# Side-chain replacements in a nanobody against a Bosea DUF6894 protein

The target was a DUF6894 domain-containing protein from Bosea, and the sequence used may represent a single domain of it.

Target sequence: MPRYFFDIFNGEAGPVDLRGHELDDEAAARAVALQTLADVARKDIPRGGEARITVRVRRNGVPIYSAVMTLNEQWIRLDS

Starting nanobody (VHH, 123 residues): QVQLVETGGGLVQAGGSLRLSCAASGSLSSIYAMGWFRQAPGKEREFVATIDVSDGSTYYADSVKGRFTISRDNGKNMVYLQMHSLKPEDTAIYYCAAGLSPVLYRLGIAHYWGQGTQVTVSS

Here is the predicted structure of the unmutated complex.
């Protein structure tokens, strides 16, 4: 089974996965990456403000998949 | 970032008990899981136990289930590993680890690591 590495970026340069984990295929790695993105976002989004969260998947030293979530928020004002 | 400091390691006889402590400091708001890994001489680092910091759920490696208990002090950013019924094969450097995702942590992927504390179990 190929070994996949999962890096997380949340605003700044984030920690790099140096261990990885063997998974069946790219579809399995994608599922883990999306779940990871959800995990991080669940904790980060309630703080509010602009956010950009990236999970990058690597295989054989090469990025093969990236999932990005952004939050942009504003109050909607109708006054002049 | 996150700093982790382990204490409590030492020498103990087989069948004995030991309690490891991990103090966390730094930017802790992004930490989703904390726990313990261990590395025996000549082996790869292996998962031992984890606690989810949001709901307190715990998970253990099969090799330690029933003998080790992980717990967390909500007010002090401390995580503990209580070890009972220790065996010589538990001898290892024990690392506190912190992860940004429970799914990655359960796969053995953590992004912050302590320096480790030696646990030696004599026969």
């Amino acid at each position: 089974m190929p070994r996949y590495f999962f890096d997380i970026f949340n605003g700044e340069a984030g920690p790099v996965d140096l261990r990885g984990h063997e998974l069946d295929d790219e579809a399995a790695a994608r599922a883990v990456a999306l779940q990871t993105l959800a995990d991080v976002a669940r904790k980060d989004i309630p703080r509010g403000g602009e956010a950009r969260i990236t999970v990058r998947v690597r295989r054989n030293g090469v990025p093969i998949y990236s999932a990005v979530m952004t939050l942009n928020e504003q109050w909607i004002r109708l006054d002049s | 970032q996150v700093q982790l400091v382990e204490t409590g390691g030492g020498l103990v006889q087989a069948g004995g008990s030991l309690r490891l402590s991990c103090a966390a400091s730094g930017s802790l708001s992004s930490i989703y899981a904390m726990g313990w890994f261990r590395q025996a001489p000549g082996k790869e680092r292996e998962f031992v136990a984890t606690i989810d910091v949001s709901d307190g759920s715990t998970y253990y490696a099969d090799s330690v289930k029933g003998r080790f208990t992980i717990s967390r002090d909500n007010g002090k950013n401390m995580v503990y590993l209580q070890m009972h019924s220790l065996k010589p094969e538990d001898t290892a450097i024990y690392y506190c680890a912190a992860g940004l995702s429970p799914v990655l942590y359960r796969l053995g992927i953590a992004h912050y690591w302590g320096q480790g504390t030696q646990v030696t179990v004599s026969s």

Residues are numbered sequentially along each chain, without an antibody numbering scheme. The target site combined strand residues F6 and I8, loop residues between P15 and H21, and helical residues from V32 to R47, including the charged D39, R42, K43 and D44. The starting nanobody engaged it mainly through CDR3.

All structures and binding effects described here were computed, and none was measured. Each candidate carried one replacement in the best design so far and was compared with that design.

## L100->I

The CDR3 replacement L100->I reduced predicted binding. Leucine had rested against target I8 and P15, whereas the isoleucine candidate could not be placed reliably. Isoleucine is equally hydrophobic but branches closer to the backbone, so shape probably mattered here. Leucine was kept.

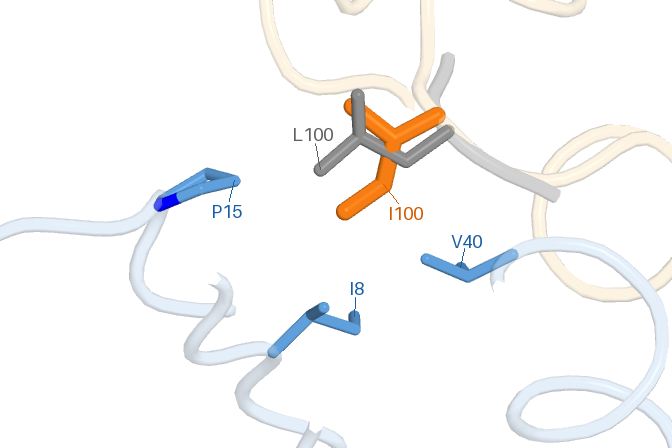
L100->I near target I8, P15 and V40, with the old side chain in gray, the new one in orange and target residues in blue. In every panel, a dashed line is a polar contact in that particular model; the description keeps to bonds found in a majority of the models.

## S101->N

With S101->N in CDR3, predicted affinity fell sharply. Serine had formed a hydrogen bond to target D39, and no dependable model of the asparagine complex emerged. Although asparagine can also donate hydrogen bonds, its larger amide may not have fitted the space. Serine stayed.

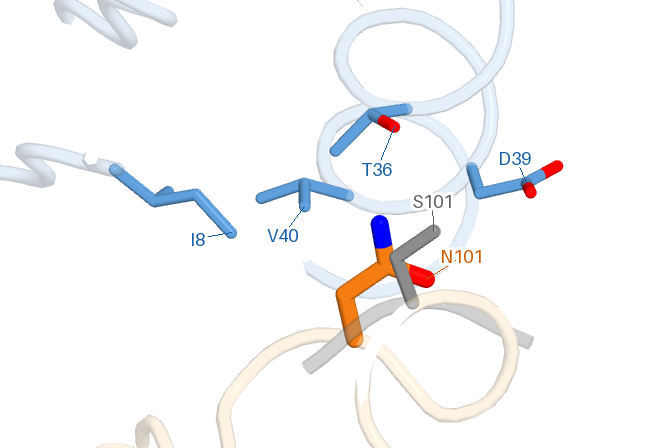
S101->N with target I8, T36, D39 and V40.

## L107->Q

The candidate carrying L107->Q in CDR3 was predicted to bind far worse. Leucine had lain against target H21 and V32, with a backbone hydrogen bond to H21. The new binding arrangement was uncertain, but a polar amide was plausibly a poor match for this largely nonpolar contact. The replacement was discarded.

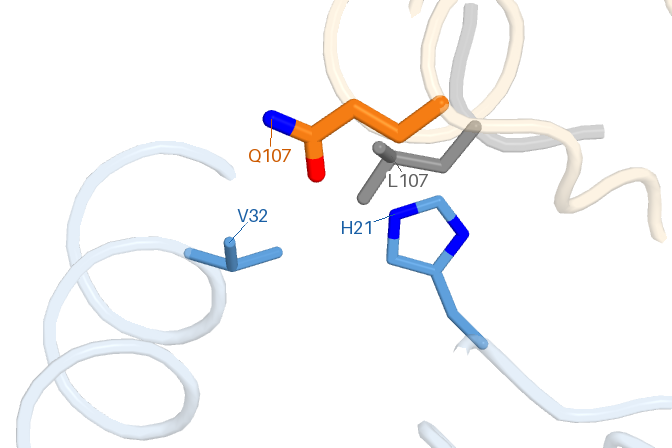
L107->Q beside target H21 and V32.

## S30->Y

In CDR1, S30->Y weakened the modelled interaction. Serine had only grazed target K43, so there was little contact to lose. The tyrosine candidate lacked a reliable placement, leaving poor accommodation of the ring as a tentative explanation. It was not carried forward.

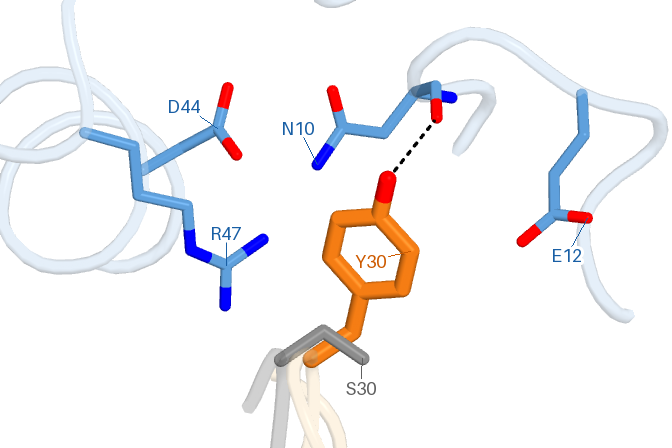
S30->Y with target N10, E12, D44 and R47.

## S29->T

Predicted binding was essentially unchanged by S29->T in CDR1. Serine had made marginal contact with target K43 and R47, while threonine formed a hydrogen bond to R47. Such a bond at the interface edge may do little more than replace one to water. Serine was retained.

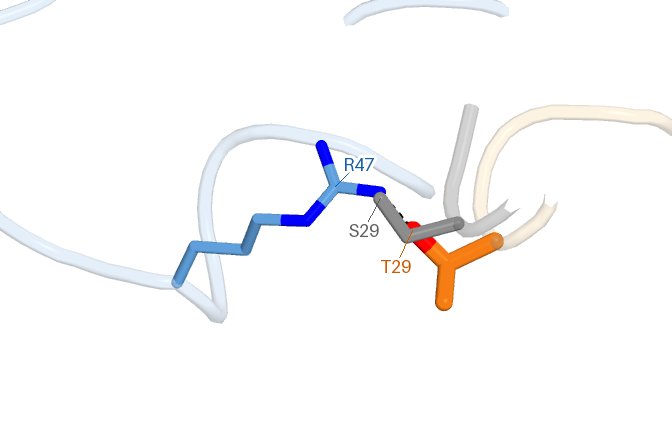
S29->T next to target R47.

## P102->T

P102->T in CDR3 left predicted affinity about where it was. Proline had sat against target D39. Threonine, which has the backbone NH that proline lacks, made a backbone hydrogen bond to D39, and binder V103 gained side-chain contact with the same residue. These gains may have been offset by losing the rigid ring, and proline remained.

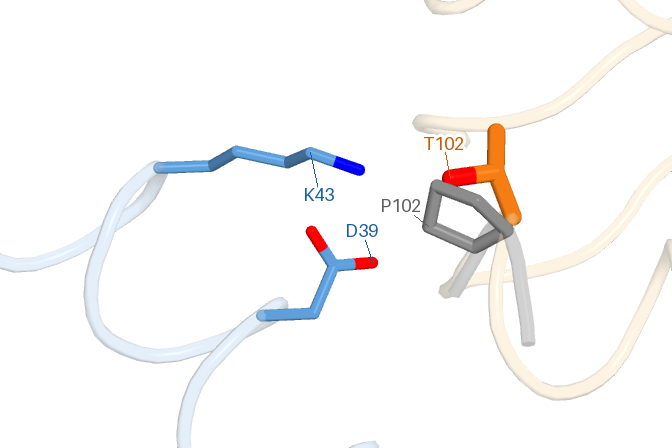
P102->T with target D39 and K43.

## Y32->D

The CDR1 replacement Y32->D was predicted to destabilize the complex severely. Tyrosine had leaned against target D39 and K43, and the aspartate candidate gave no trustworthy arrangement. Aspartate offered little nonpolar surface and may have been repelled by D39, despite the basic residues nearby. It was rejected.

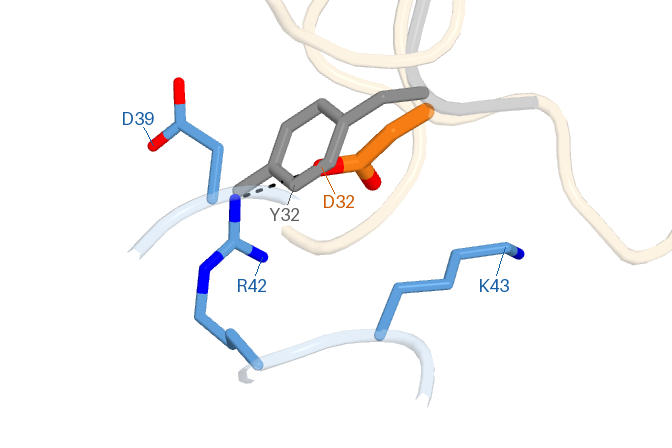
Y32->D among target D39, R42 and K43.

## S54->Q

S54->Q in CDR2 made no appreciable difference to predicted binding. Serine had brushed target R42, and glutamine brushed K43 instead. Neither contact was substantial, which probably explained the indifference. The best design so far kept its serine.

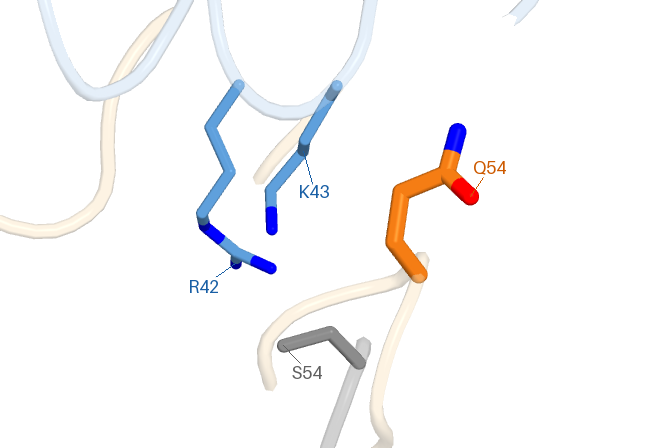
S54->Q near target R42 and K43.

## Y32->M

With Y32->M in CDR1, predicted affinity rose greatly. Tyrosine had contacted target D39 and K43, whereas methionine lay along R42 and K43. A flexible, uncharged chain may have matched the hydrocarbon stems of these residues better than a rigid ring or a short acid. The gain came even though binder I109 lost its contact with target F6 and binder H111 lost its hydrogen bond to the F6 backbone. This candidate became the best design so far.

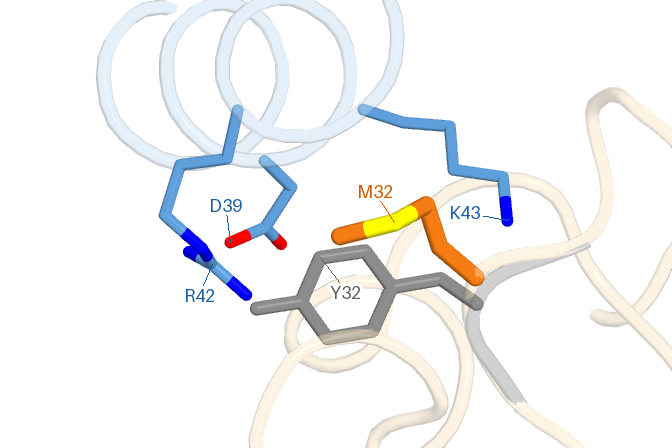
Y32->M with target D39, R42 and K43.

## S29->F

The modelled interaction became much weaker with S29->F in CDR1. Serine had been at the fringe of target K43 and R47, and the phenylalanine candidate could not be positioned with confidence. Since threonine had been tolerated, the large hydrophobic ring was the likely problem. The replacement was dropped.

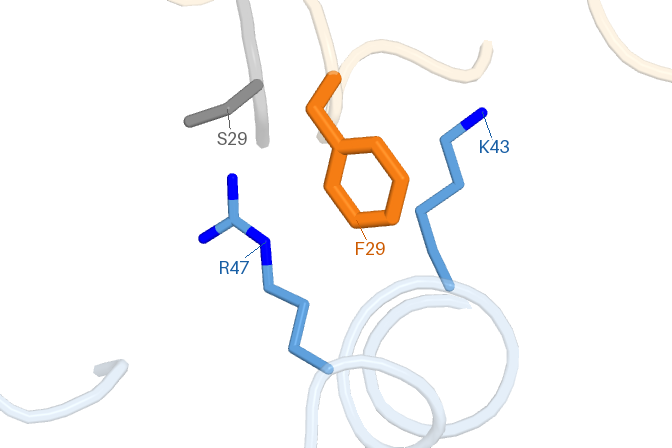
S29->F beside target K43 and R47.

## P102->R

P102->R in CDR3 greatly reduced predicted binding. In place of proline's contact with target D39, arginine made a salt bridge and a backbone hydrogen bond to it, but also approached the positive target R42. Binder S29 gained a backbone hydrogen bond to target K43, and binder H111 regained its contacts with the target F6 backbone and I8.

However, the salt bridge between binder D52 and target R42 disappeared, as did the packing of binder S101 against target D39 and binder V103 against target T36. Unlike the compact threonine, a long cation apparently disturbed more than it added. Proline was kept.

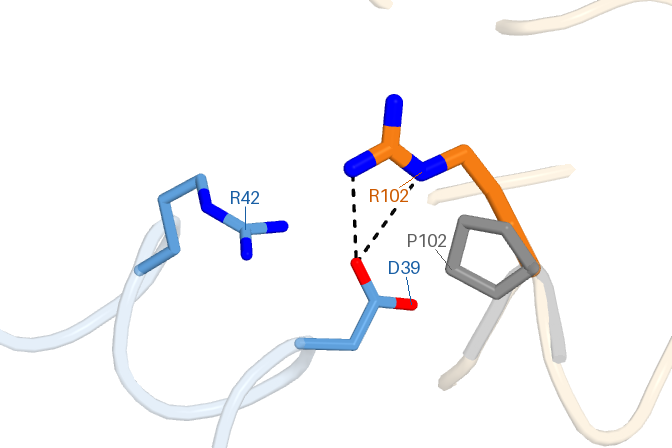
P102->R with target D39 and R42.

## D52->N

In CDR2, D52->N was predicted to destabilize the complex strongly. Aspartate had formed a salt bridge with target R42, and the asparagine candidate yielded no reliable complex. Because asparagine is similar in size but neutral, the result suggested that the charge itself mattered. Aspartate stayed.

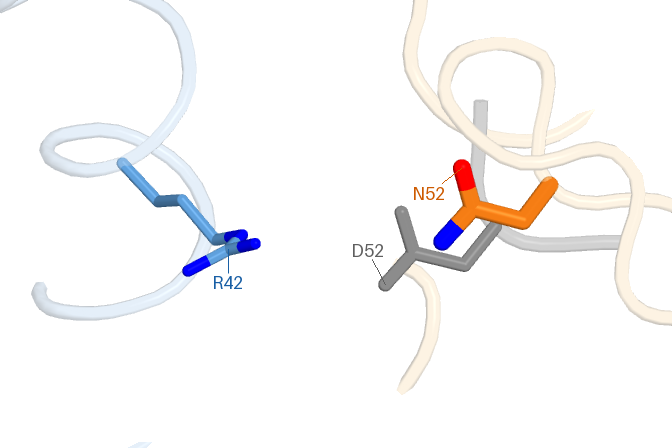
D52->N near target R42.

## I31->T

Predicted affinity dropped steeply with I31->T in CDR1. Isoleucine had only skimmed target K43, and the threonine candidate's placement was uncertain. The contacts did not explain so large an effect, though isoleucine may have supported the loop's shape. It was retained.

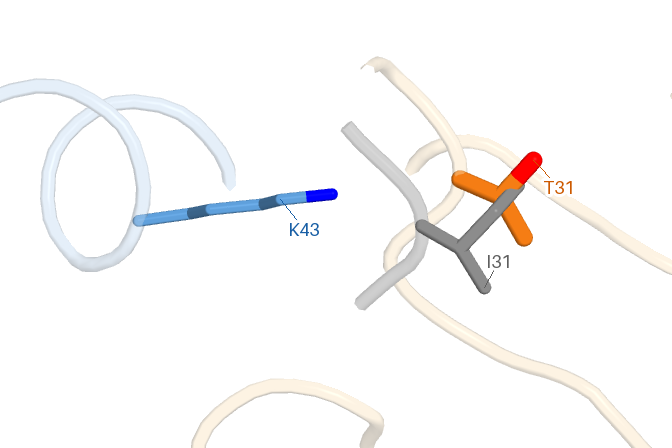
I31->T beside target K43.

## V103->T

The CDR3 replacement V103->T improved predicted binding. Valine had contacted target Q35 and T36 and made a backbone hydrogen bond to D39. Threonine preserved that bond and the Q35 contact, and added a side-chain hydrogen bond to D39. Both it and binder S101 lost contact with T36. Exchanging a methyl for a hydroxyl probably suited the neighboring carboxylate while conserving the branched shape. The replacement joined M32 in the best design so far.

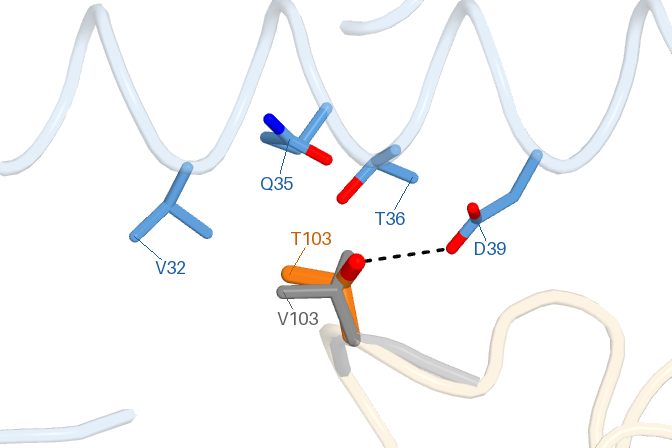
V103->T with target V32, Q35, T36 and D39.

## H111->I

With H111->I in CDR3, the nanobody was predicted to bind much worse. Histidine had rested against target P15, while the isoleucine complex could not be modelled convincingly. A flat ring may have fitted against the proline better than a branched aliphatic group. Histidine remained.

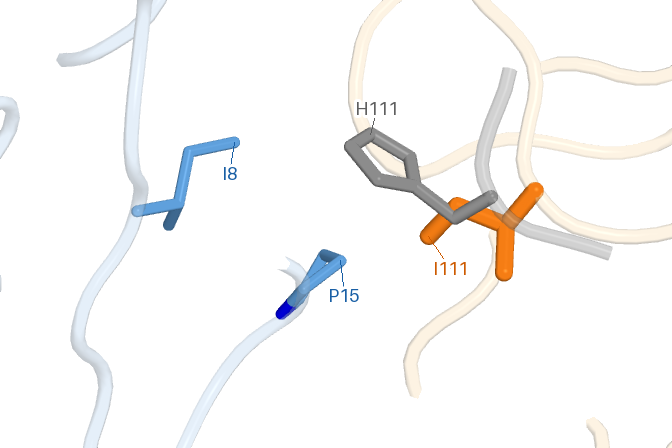
H111->I near target I8 and P15.

## S30->D

S30->D in CDR1 strengthened the modelled interaction. Serine had made only slight contact with target K43 and R47, whereas aspartate formed a salt bridge with R47. That attraction apparently outweighed the proximity of the negative target D44, giving the small acid an advantage that tyrosine had lacked. D30 was carried forward with M32 and T103.

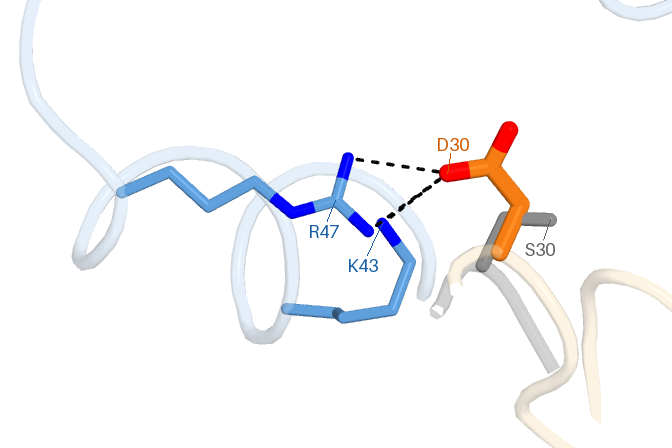
S30->D with target K43 and R47.

## S29->D

After S29->D in CDR1, predicted affinity held roughly steady. Serine and aspartate both hydrogen-bonded to target R47 through the backbone, and no new salt bridge appeared. Elsewhere, the close approach of like charges between binder R45 and target R19 was lost. With binder D30 already paired to R47, another acid may have had little to add. Serine was kept.

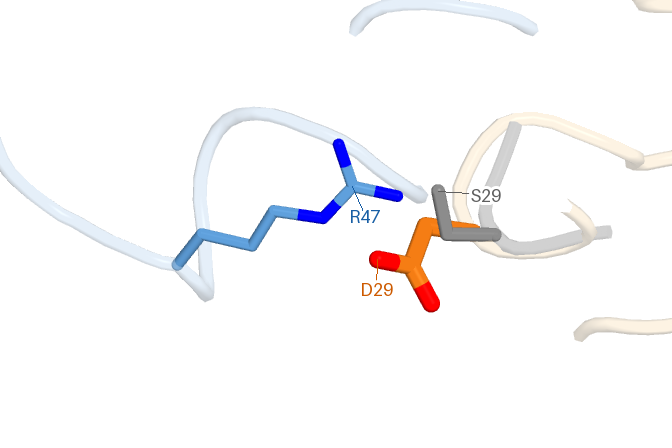
S29->D next to target R47.

## Final design

The best design overall combined S30->D, Y32->M and V103->T. It was predicted to bind far better than the starting nanobody, and its interface was modelled with confidence.

Final sequence: QVQLVETGGGLVQAGGSLRLSCAASGSLSDIMAMGWFRQAPGKEREFVATIDVSDGSTYYADSVKGRFTISRDNGKNMVYLQMHSLKPEDTAIYYCAAGLSPTLYRLGIAHYWGQGTQVTVSS

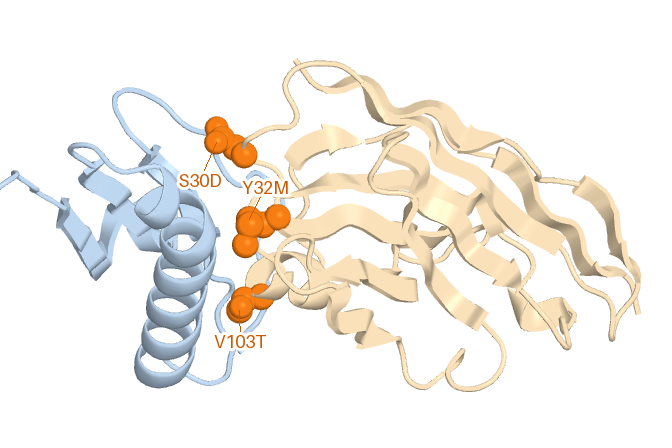
The whole final complex, with the target in pale blue, the binder in pale orange and side chains that differ from the start as orange spheres.

## What the predictions favored for this target

CDR3 carried most of the modelled interface. The predictions favored leucine at binder position 100 against target I8 and P15, leucine at 107 against H21 and V32, and histidine at 111 against P15. Binder L104 contacted target F6, I8 and T36, binder I109 contacted D17 and G20, and binder G108 and framework R45 made backbone hydrogen bonds to R19, but these positions were not varied.

Around target D39, the predictions favored small hydroxyl side chains, serine at binder 101 and threonine at 103, with compact proline or threonine between them. The target's basic helical residues were best met by aspartate at binder 52 for R42, aspartate at 30 for R47 and flexible methionine at 32 against K43. Isoleucine was preferred to threonine at 31, while 29 accepted small polar residues and 54 accepted serine or glutamine.

The predictions argued against aromatic rings at binder 29 and 30, an acid at 32, a neutral amide at 52, arginine at 102 and glutamine at 107. Even the seemingly mild changes to isoleucine at 100 and asparagine at 101 were disfavored, as was isoleucine at 111. An added hydrogen bond or salt bridge appeared useful only where the side chain also suited its neighbors in size and charge.